# Mutating a nanobody against an alginate lyase domain-containing protein

The target is an alginate lyase domain-containing protein from Rhodobacterales.

Target sequence: MLNLSHNANLALAIGSANWILARFAAWDDDRKAWDFVNAVWAEMSEDYACTHYYPPDDEWRGPIRGSIVTAMTILFDALDERGNNPTMADRSTWMDNFAHHVITPIGPYEIWFEQIVRRFERTHSWEAEGWPKPDLFDDRFPQGRVLSPEALDPEIDYRPEAAPDALRRYVDRLRRDGNLFVLDADEVADSQGRRR

Starting nanobody, numbered sequentially along the chain: QVQLQESGGGLVQPGGSLRLSCAASGSIFMIFAMGWYRQAPGKQREQVATILYDGSTLYADSVKGRFTISRDNAKNTVYLQMNSLKPEDTAVYYCNAYAFFGGFELEESWGQGTQVTVSS

Predicted complex (target, then binder):
Amino acid sequence: MLNLSHNANLALAIGSANWILARFAAWDDDRKAWDFVNAVWAEMSEDYACTHYYPPDDEWRGPIRGSIVTAMTILFDALDERGNNPTMADRSTWMDNFAHHVITPIGPYEIWFEQIVRRFERTHSWEAEGWPKPDLFDDRFPQGRVLSPEALDPEIDYRPEAAPDALRRYVDRLRRDGNLFVLDADEVADSQGRRR
Amino acid sequence: QVQLQESGGGLVQPGGSLRLSCAASGSIFMIFAMGWYRQAPGKQREQVATILYDGSTLYADSVKGRFTISRDNAKNTVYLQMNSLKPEDTAVYYCNAYAFFGGFELEESWGQGTQVTVSS
Repeated sequence: MLNLSHNANLALAIGSANWILARFAAWDDDRKAWDFVNAVWAEMSEDYACTHYYPPDDEWRGPIRGSIVTAMTILFDALDERGNNPTMADRSTWMDNFAHHVITPIGPYEIWFEQIVRRFERTHSWEAEGWPKPDLFDDRFPQGRVLSPEALDPEIDYRPEAAPDALRRYVDRLRRDGNLFVLDADEVADSQGRRR
Repeated sequence: QVQLQESGGGLVQPGGSLRLSCAASGSIFMIFAMGWYRQAPGKQREQVATILYDGSTLYADSVKGRFTISRDNAKNTVYLQMNSLKPEDTAVYYCNAYAFFGGFELEESWGQGTQVTVSS
């Protein structure tokens, strides 16, 4: 969604991936896909990051697991992207298009997506973030304020000012619960070539 | 959080019938799948019957033709009609659901289980 910030597009892509994983949850109980998608929220955190996860090809085939890995692939391709180009808007669009391909009946997904896009247009649009509209010759793309998982819940009175603390608590919980895809501050510092 | 409450288990003779119920409550945005697993002593928990978001159903081969899963969406409740019961159906039956709790967190939830005993 080109009118939304980088972080809002990443959150949309995560939400659409959650719907796709949920669509197939009854056939596949492998928790690594869910753990990876949850860990992608760490990409918005200052002190955390999400590691890449490359599922073994021989384990991730067929119409069910192949669909799950397609959603994961769209997200992991986004892990190295920075917020100054429109590529993240493409990733949220690709995930939404894939959701339309695999979710049936599609109606409840579309209602959810519309509700969240309308919320993000008020809170995380280029205008809401104080950015000028994109120029076709300018590759700037606003990173935007961080979001937290409750931004994807249309039933909550969403408070974007609370999202940084909520995101930190969520990622801290993922780490405490043994999520293997979340890198902490020491691991991030080591990946940047510094010892702590 | 989704809370699942099973009922309807008990002791029955071979060839008899039981009807299990499972009611979901709590903050629920969407239930994608709801159904029943069972676990006999010394065995792994196995899928019995599942009803999906689109209304389609999945059954274990060992129960096809004997068990029927159904749902009442208004009550967030699923039912398992178990007919022609056999001693090998003896197990603890667990309700299971895949749900968006609050619309943003995908959660697998389990009931406490209800005993079904088929004995002559």

All structures and binding changes here are computed from models of the interface, and none is measured.

## F29→E

What happens when glutamate replaces F29 in the nanobody's CDR1?

Prediction: The design ranks far below the starting nanobody, which remains the reference.

F29 rests against the target's W112, P154 and E155, whereas the mutant has no reliable modelled pose. Tryptophan and proline are good partners for an aromatic ring. Glutamate probably gives up that packing while bringing a negative charge toward the already acidic E155.

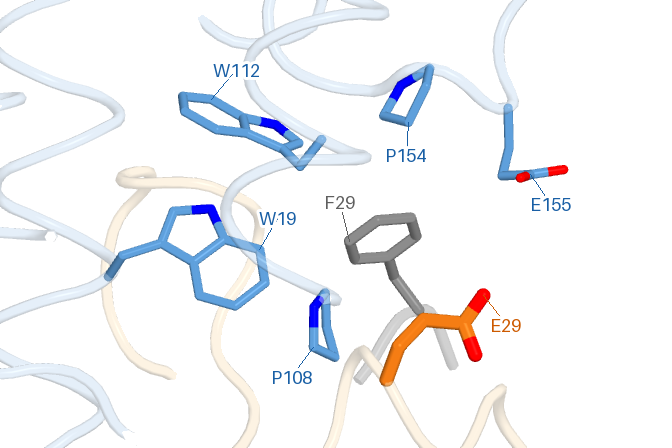
F29→E overlaid on the starting design's pose near target W112, P154 and E155, with the old side chain gray, the new one orange and target residues blue. In every panel, a dashed line is a polar contact in that particular model; some don't hold up in repeat predictions, and the text doesn't count them.

## L58→D

How does aspartate fare in place of L58 in CDR2?

Prediction: The ranking is essentially unchanged, and the reference keeps its leucine.

Leucine only grazes the target's W27, and aspartate does the same. With so little contact to lose, this position seems able to take a small acidic side chain.

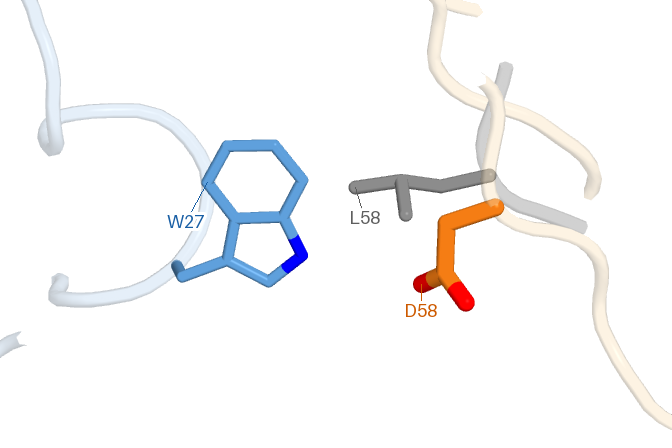
L58→D beside target W27.

## F32→W

What does a larger aromatic ring do at position 32 in CDR1?

Prediction: F32→W underperforms in silico and is dropped.

F32 lies against W19 and A22, on neighboring turns of a target helix. The tryptophan design cannot be placed with confidence, so its contacts are unknown. One plausible reading is that the space suits a plain phenyl ring better than a bulkier, partly polar one.

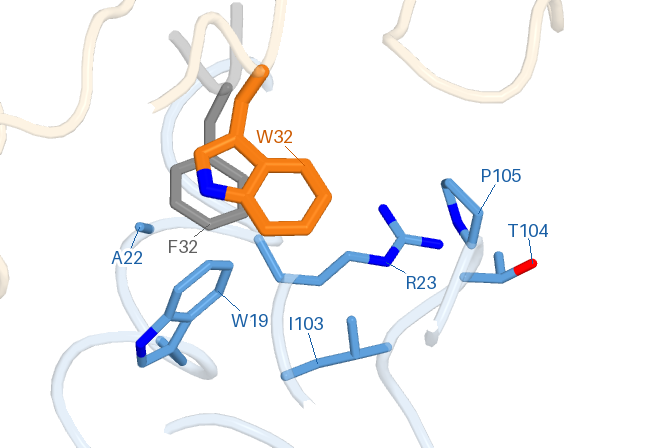
F32→W with target W19, A22 and R23.

## G102→S

What follows from giving CDR3 a serine at G102?

Prediction: The design comes out ahead and becomes the new reference.

Glycine and serine both make only glancing contact with D153 in a target loop, so the contacts do not explain the gain. Serine may restrain the flexible CDR3 or offer a suitable polar neighbor for the aspartate. S102 is carried forward.

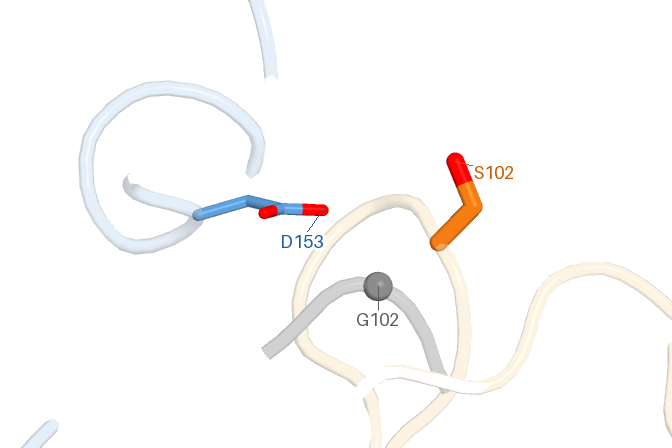
G102→S next to target D153.

## L58→K

How does a positive charge compare with leucine at position 58 in CDR2?

Prediction: L58→K ranks lower, so leucine stays.

Lysine settles against the target's W27, which leucine only brushes, and the nanobody's F104 picks up target N18. Added contact therefore does not account for the result. Since aspartate is tolerated here, lysine's length or positive charge is a likelier problem than polarity itself.

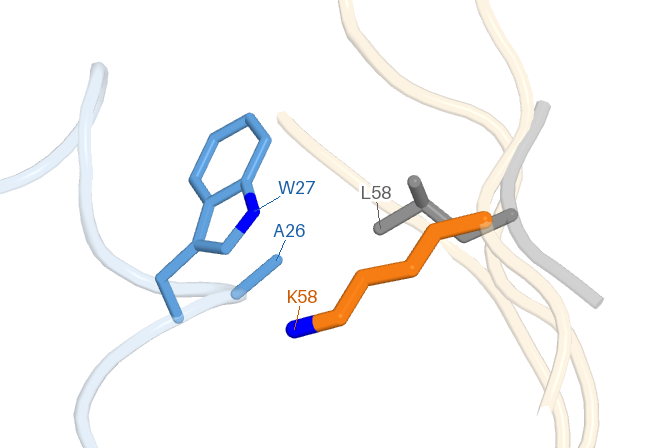
L58→K near target A26 and W27.

## M30→F

What changes when M30 in CDR1 becomes phenylalanine?

Prediction: The design finishes about level with the reference, which retains methionine.

Both side chains pack against the target's W19 and P108. Elsewhere, nanobody F104 gains target N18, while nanobody F100 loses target A22. The patch appears to accept either a flexible hydrophobic chain or a flat ring.

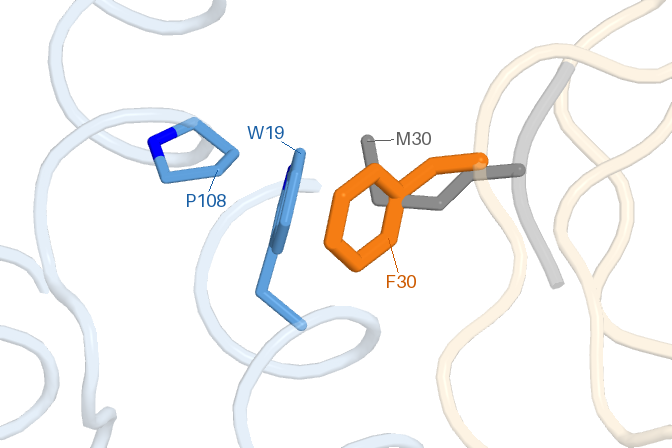
M30→F with target W19 and P108.

## G103→A

What is the effect of adding a methyl group at G103 in CDR3?

Prediction: Predicted affinity falls, and the mutation is set aside.

Alanine skims the same target residues as glycine: P149, E150 and D153. With the contacts unchanged, the cause may lie in the backbone. Glycine can adopt angles that other residues find costly, and this stretch of CDR3 may rely on them.

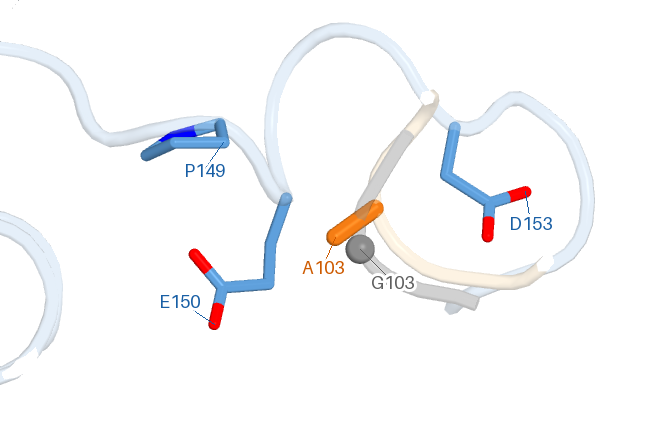
G103→A near target P149, E150 and D153.

## F104→A

What happens if F104 in CDR3 is trimmed to alanine?

Prediction: The design comes out far behind, and F104 is kept.

The phenyl ring nestles among the target's G15, W112, L152 and D153, linking parts of the chain that are distant in sequence. With alanine, no dependable pose emerges. A methyl group cannot fill the same space, which suggests that this ring is a main anchor.

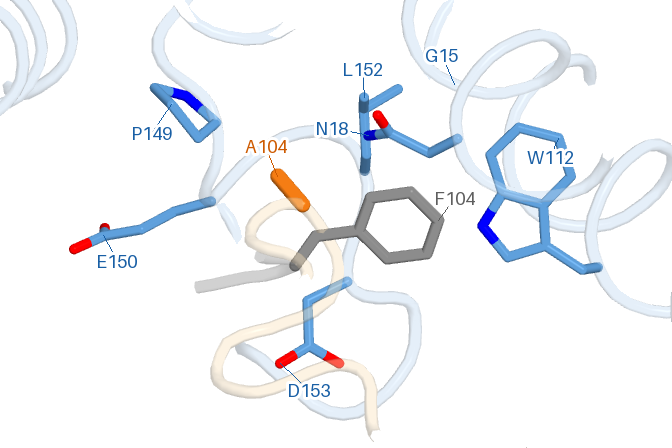
F104→A with target G15, W112, L152 and D153.

## F32→Y

How does tyrosine perform at position 32 in CDR1?

Prediction: Predicted affinity falls sharply, leaving the reference as it is.

Tyrosine keeps phenylalanine's contacts with target W19 and A22 and also reaches R23. Nanobody D54 and F104 gain target P105 and N18, respectively, while nanobody Y53 loses target T104.

These shifts do not obviously explain so large a drop. Tyrosine and tryptophan both add size and a polar group, however, so the site probably favors a snug, wholly nonpolar ring.

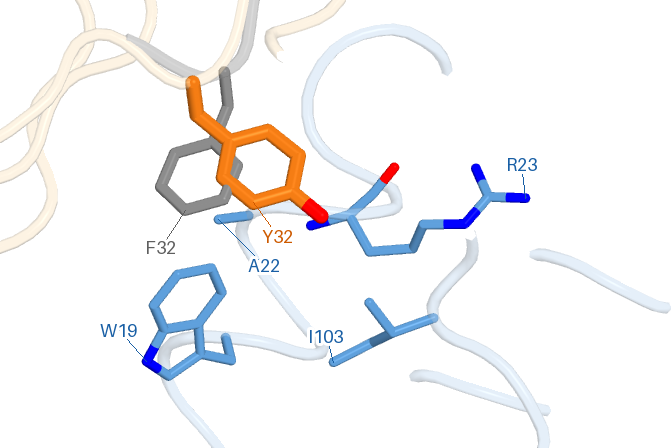
F32→Y with target W19, A22, R23 and I103.

## E108→L

What does swapping E108 in CDR3 for leucine do?

Prediction: E108→L ranks below the reference and is not adopted.

Glutamate forms a salt bridge with R31 in a target loop, while leucine holds no lasting contact with the target. Nearby, nanobody L106 loses target L21, although nanobody F104 gains target N18. The missing charge pair is the likeliest cause of the decline.

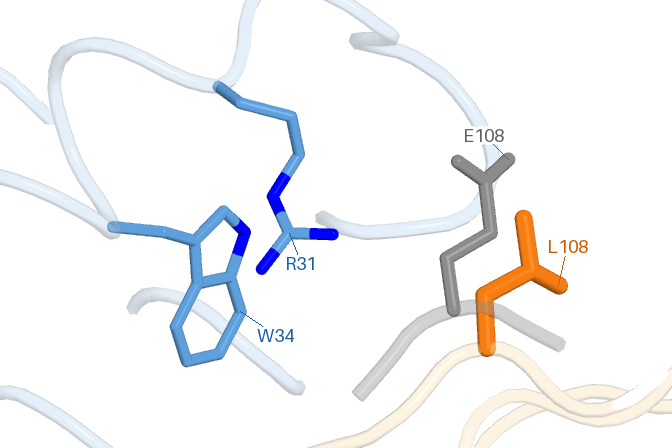
E108→L near target R31 and W34.

## E105→R

What happens when the charge at E105 in CDR3 is reversed?

Prediction: The arginine design underperforms in silico, so glutamate remains.

E105 makes a salt bridge with R173 on a target helix. The mutation puts a positive charge close to that same arginine, presumably turning attraction into repulsion.

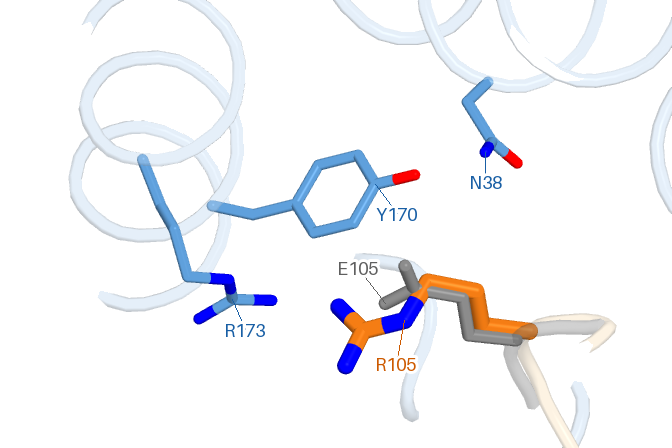
E105→R with target N38, Y170 and R173.

## E108→M

How does the more flexible methionine fare at position 108 in CDR3?

Prediction: The design comes out behind, and E108 stays.

Like leucine, methionine loses the salt bridge to target R31 and finds no stable partner. Nanobody L106 again loses target L21, and nanobody F100 loses target A22, while F104 gains the target's N18. Two differently shaped hydrophobic residues ranking lower suggests that the negative charge is what counts here.

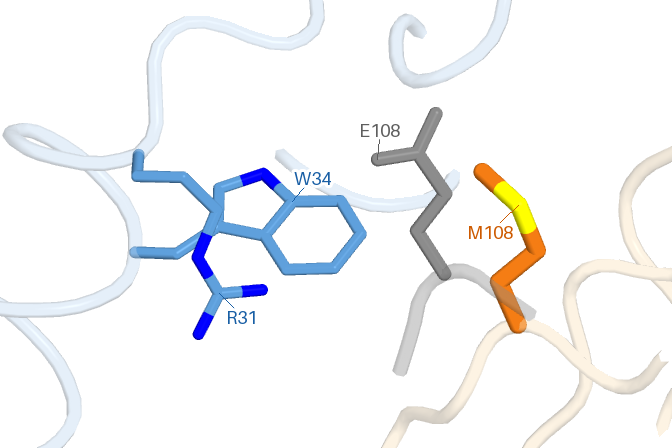
E108→M near target R31 and W34.

## Y53→V

What comes of replacing Y53 in CDR2 with valine?

Prediction: Predicted affinity drops, and the reference keeps tyrosine.

Y53 lies across the target's T104, P105 and P108 and hydrogen-bonds to the backbone of P105. Valine has only a faint contact with P105. In CDR3, F104 gains target N18 and F100 loses target A22. The shorter side chain gives up both packing and a hydrogen bond, and either loss could be responsible.

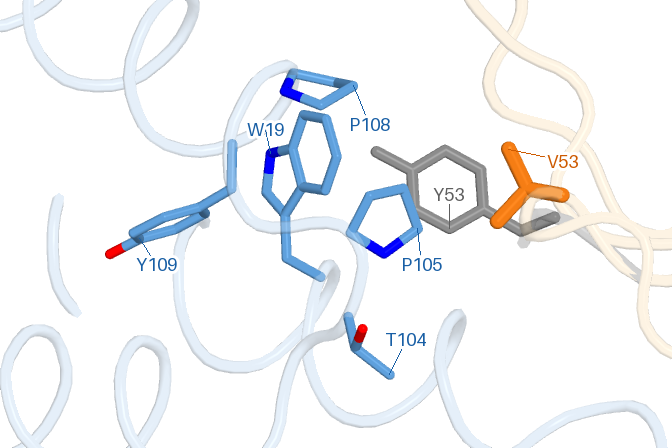
Y53→V with target T104, P105 and P108.

## G103→K

What does lysine do in place of G103 in CDR3?

Prediction: G103→K ranks far lower and is discarded.

Glycine sits lightly against target P149, E150 and D153. Those acidic residues might look like good partners for lysine, yet the mutant yields no trustworthy pose. Together with the alanine result, this points to a need for glycine's small size or backbone freedom, which a complementary charge cannot offset.

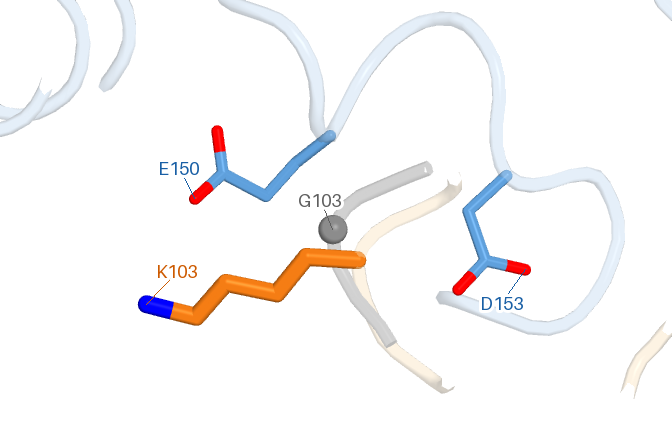
G103→K beside target E150 and D153.

## D54→Y

How does the design respond to tyrosine at D54 in CDR2?

Prediction: It underperforms by a wide margin in silico, so aspartate is retained.

D54 only just reaches T104 and P105 in a target loop, and the tyrosine design has no well-defined pose. So light a contact does not explain the size of the loss. The ring may crowd the target, or aspartate may help shape the CDR2 turn that presents Y53.

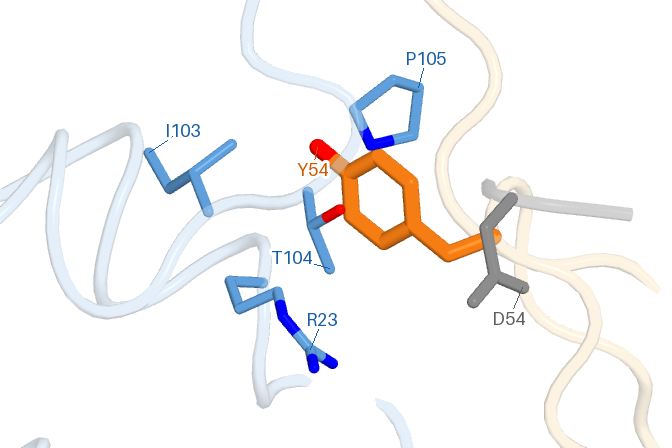
D54→Y near target R23, T104 and P105.

## F100→I

What happens when isoleucine takes the place of F100 in CDR3?

Prediction: The design outperforms the reference in silico and replaces it, carrying I100 alongside S102.

Phenylalanine packs against N18, W19 and A22 on a target helix, and isoleucine keeps N18 and A22 but lets go of W19. Meanwhile, nanobody S102 forms a hydrogen bond with target D153, and nanobody F104 trades D153 for N18 on the target. The smaller side chain may let CDR3 settle into a better position.

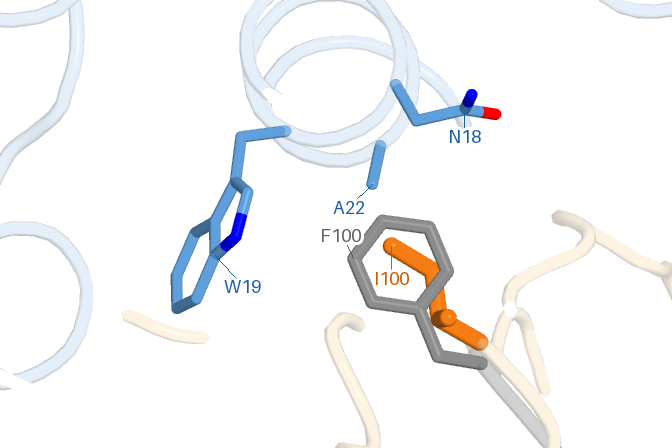
F100→I with target N18, W19 and A22.

## Y98→V

How does valine compare with Y98 in CDR3?

Prediction: Y98→V ranks higher and joins S102 and I100 in the new reference.

Tyrosine contacts the target's A25, A26 and W34, while valine contacts A22, A25 and W34. Nanobody D54 gains target P105, but I100 loses the target's N18 and A22, and F104 loses the target's W19.

The gain thus comes despite lost contacts. A compact, branched side chain may simply fit better against this alanine-rich helix face.

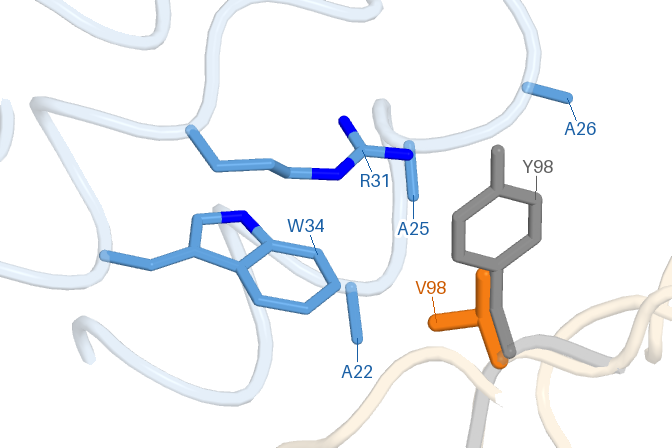
Y98→V with target A22, A25, A26 and W34.

## The final design

The best design combines Y98→V, F100→I and G102→S, all in CDR3. It ranks far above the starting nanobody, and its interface is predicted with confidence.

Final sequence: QVQLQESGGGLVQPGGSLRLSCAASGSIFMIFAMGWYRQAPGKQREQVATILYDGSTLYADSVKGRFTISRDNAKNTVYLQMNSLKPEDTAVYYCNAVAIFSGFELEESWGQGTQVTVSS

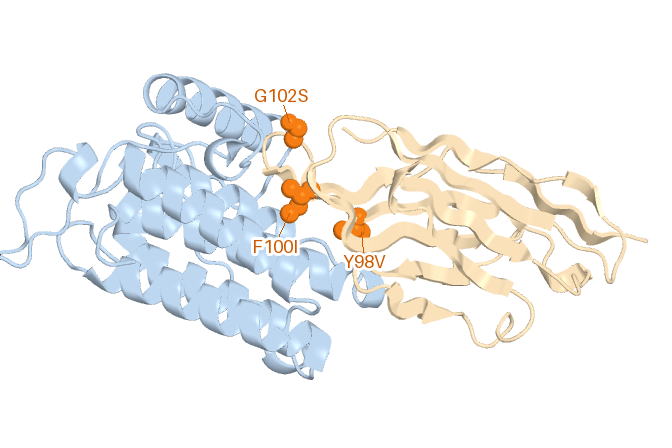
The final complex, with the target pale blue, the nanobody pale orange and the side chains that differ from the start as orange spheres.

## What this target wants from a binder

The predictions favor a core of well-fitted aromatic residues. The binder's F29 covers target W19, W112 and P154, its F32 meets target W19 and A22, and its F104 sits among target G15, N18, W112, L152 and D153. Binder Y53 adds packing and a hydrogen bond at target P105. Binder position 30 accepts methionine or phenylalanine, while L52 and L106, both untested, rest on target W27 and W34, respectively.

In CDR3, compact hydrophobic residues are favored over rings at positions 98 and 100. The binder's S102 and the backbone of G103 both hydrogen-bond to target D153 in the final model. Acidic side chains are preferred at binder positions 105 and 108, opposite target R173 and R31.

On the binder, the predictions argue against removing the rings at 29, 53 or 104, enlarging F32 or D54, adding a side chain at G103, placing lysine at 58, or giving up either salt bridge.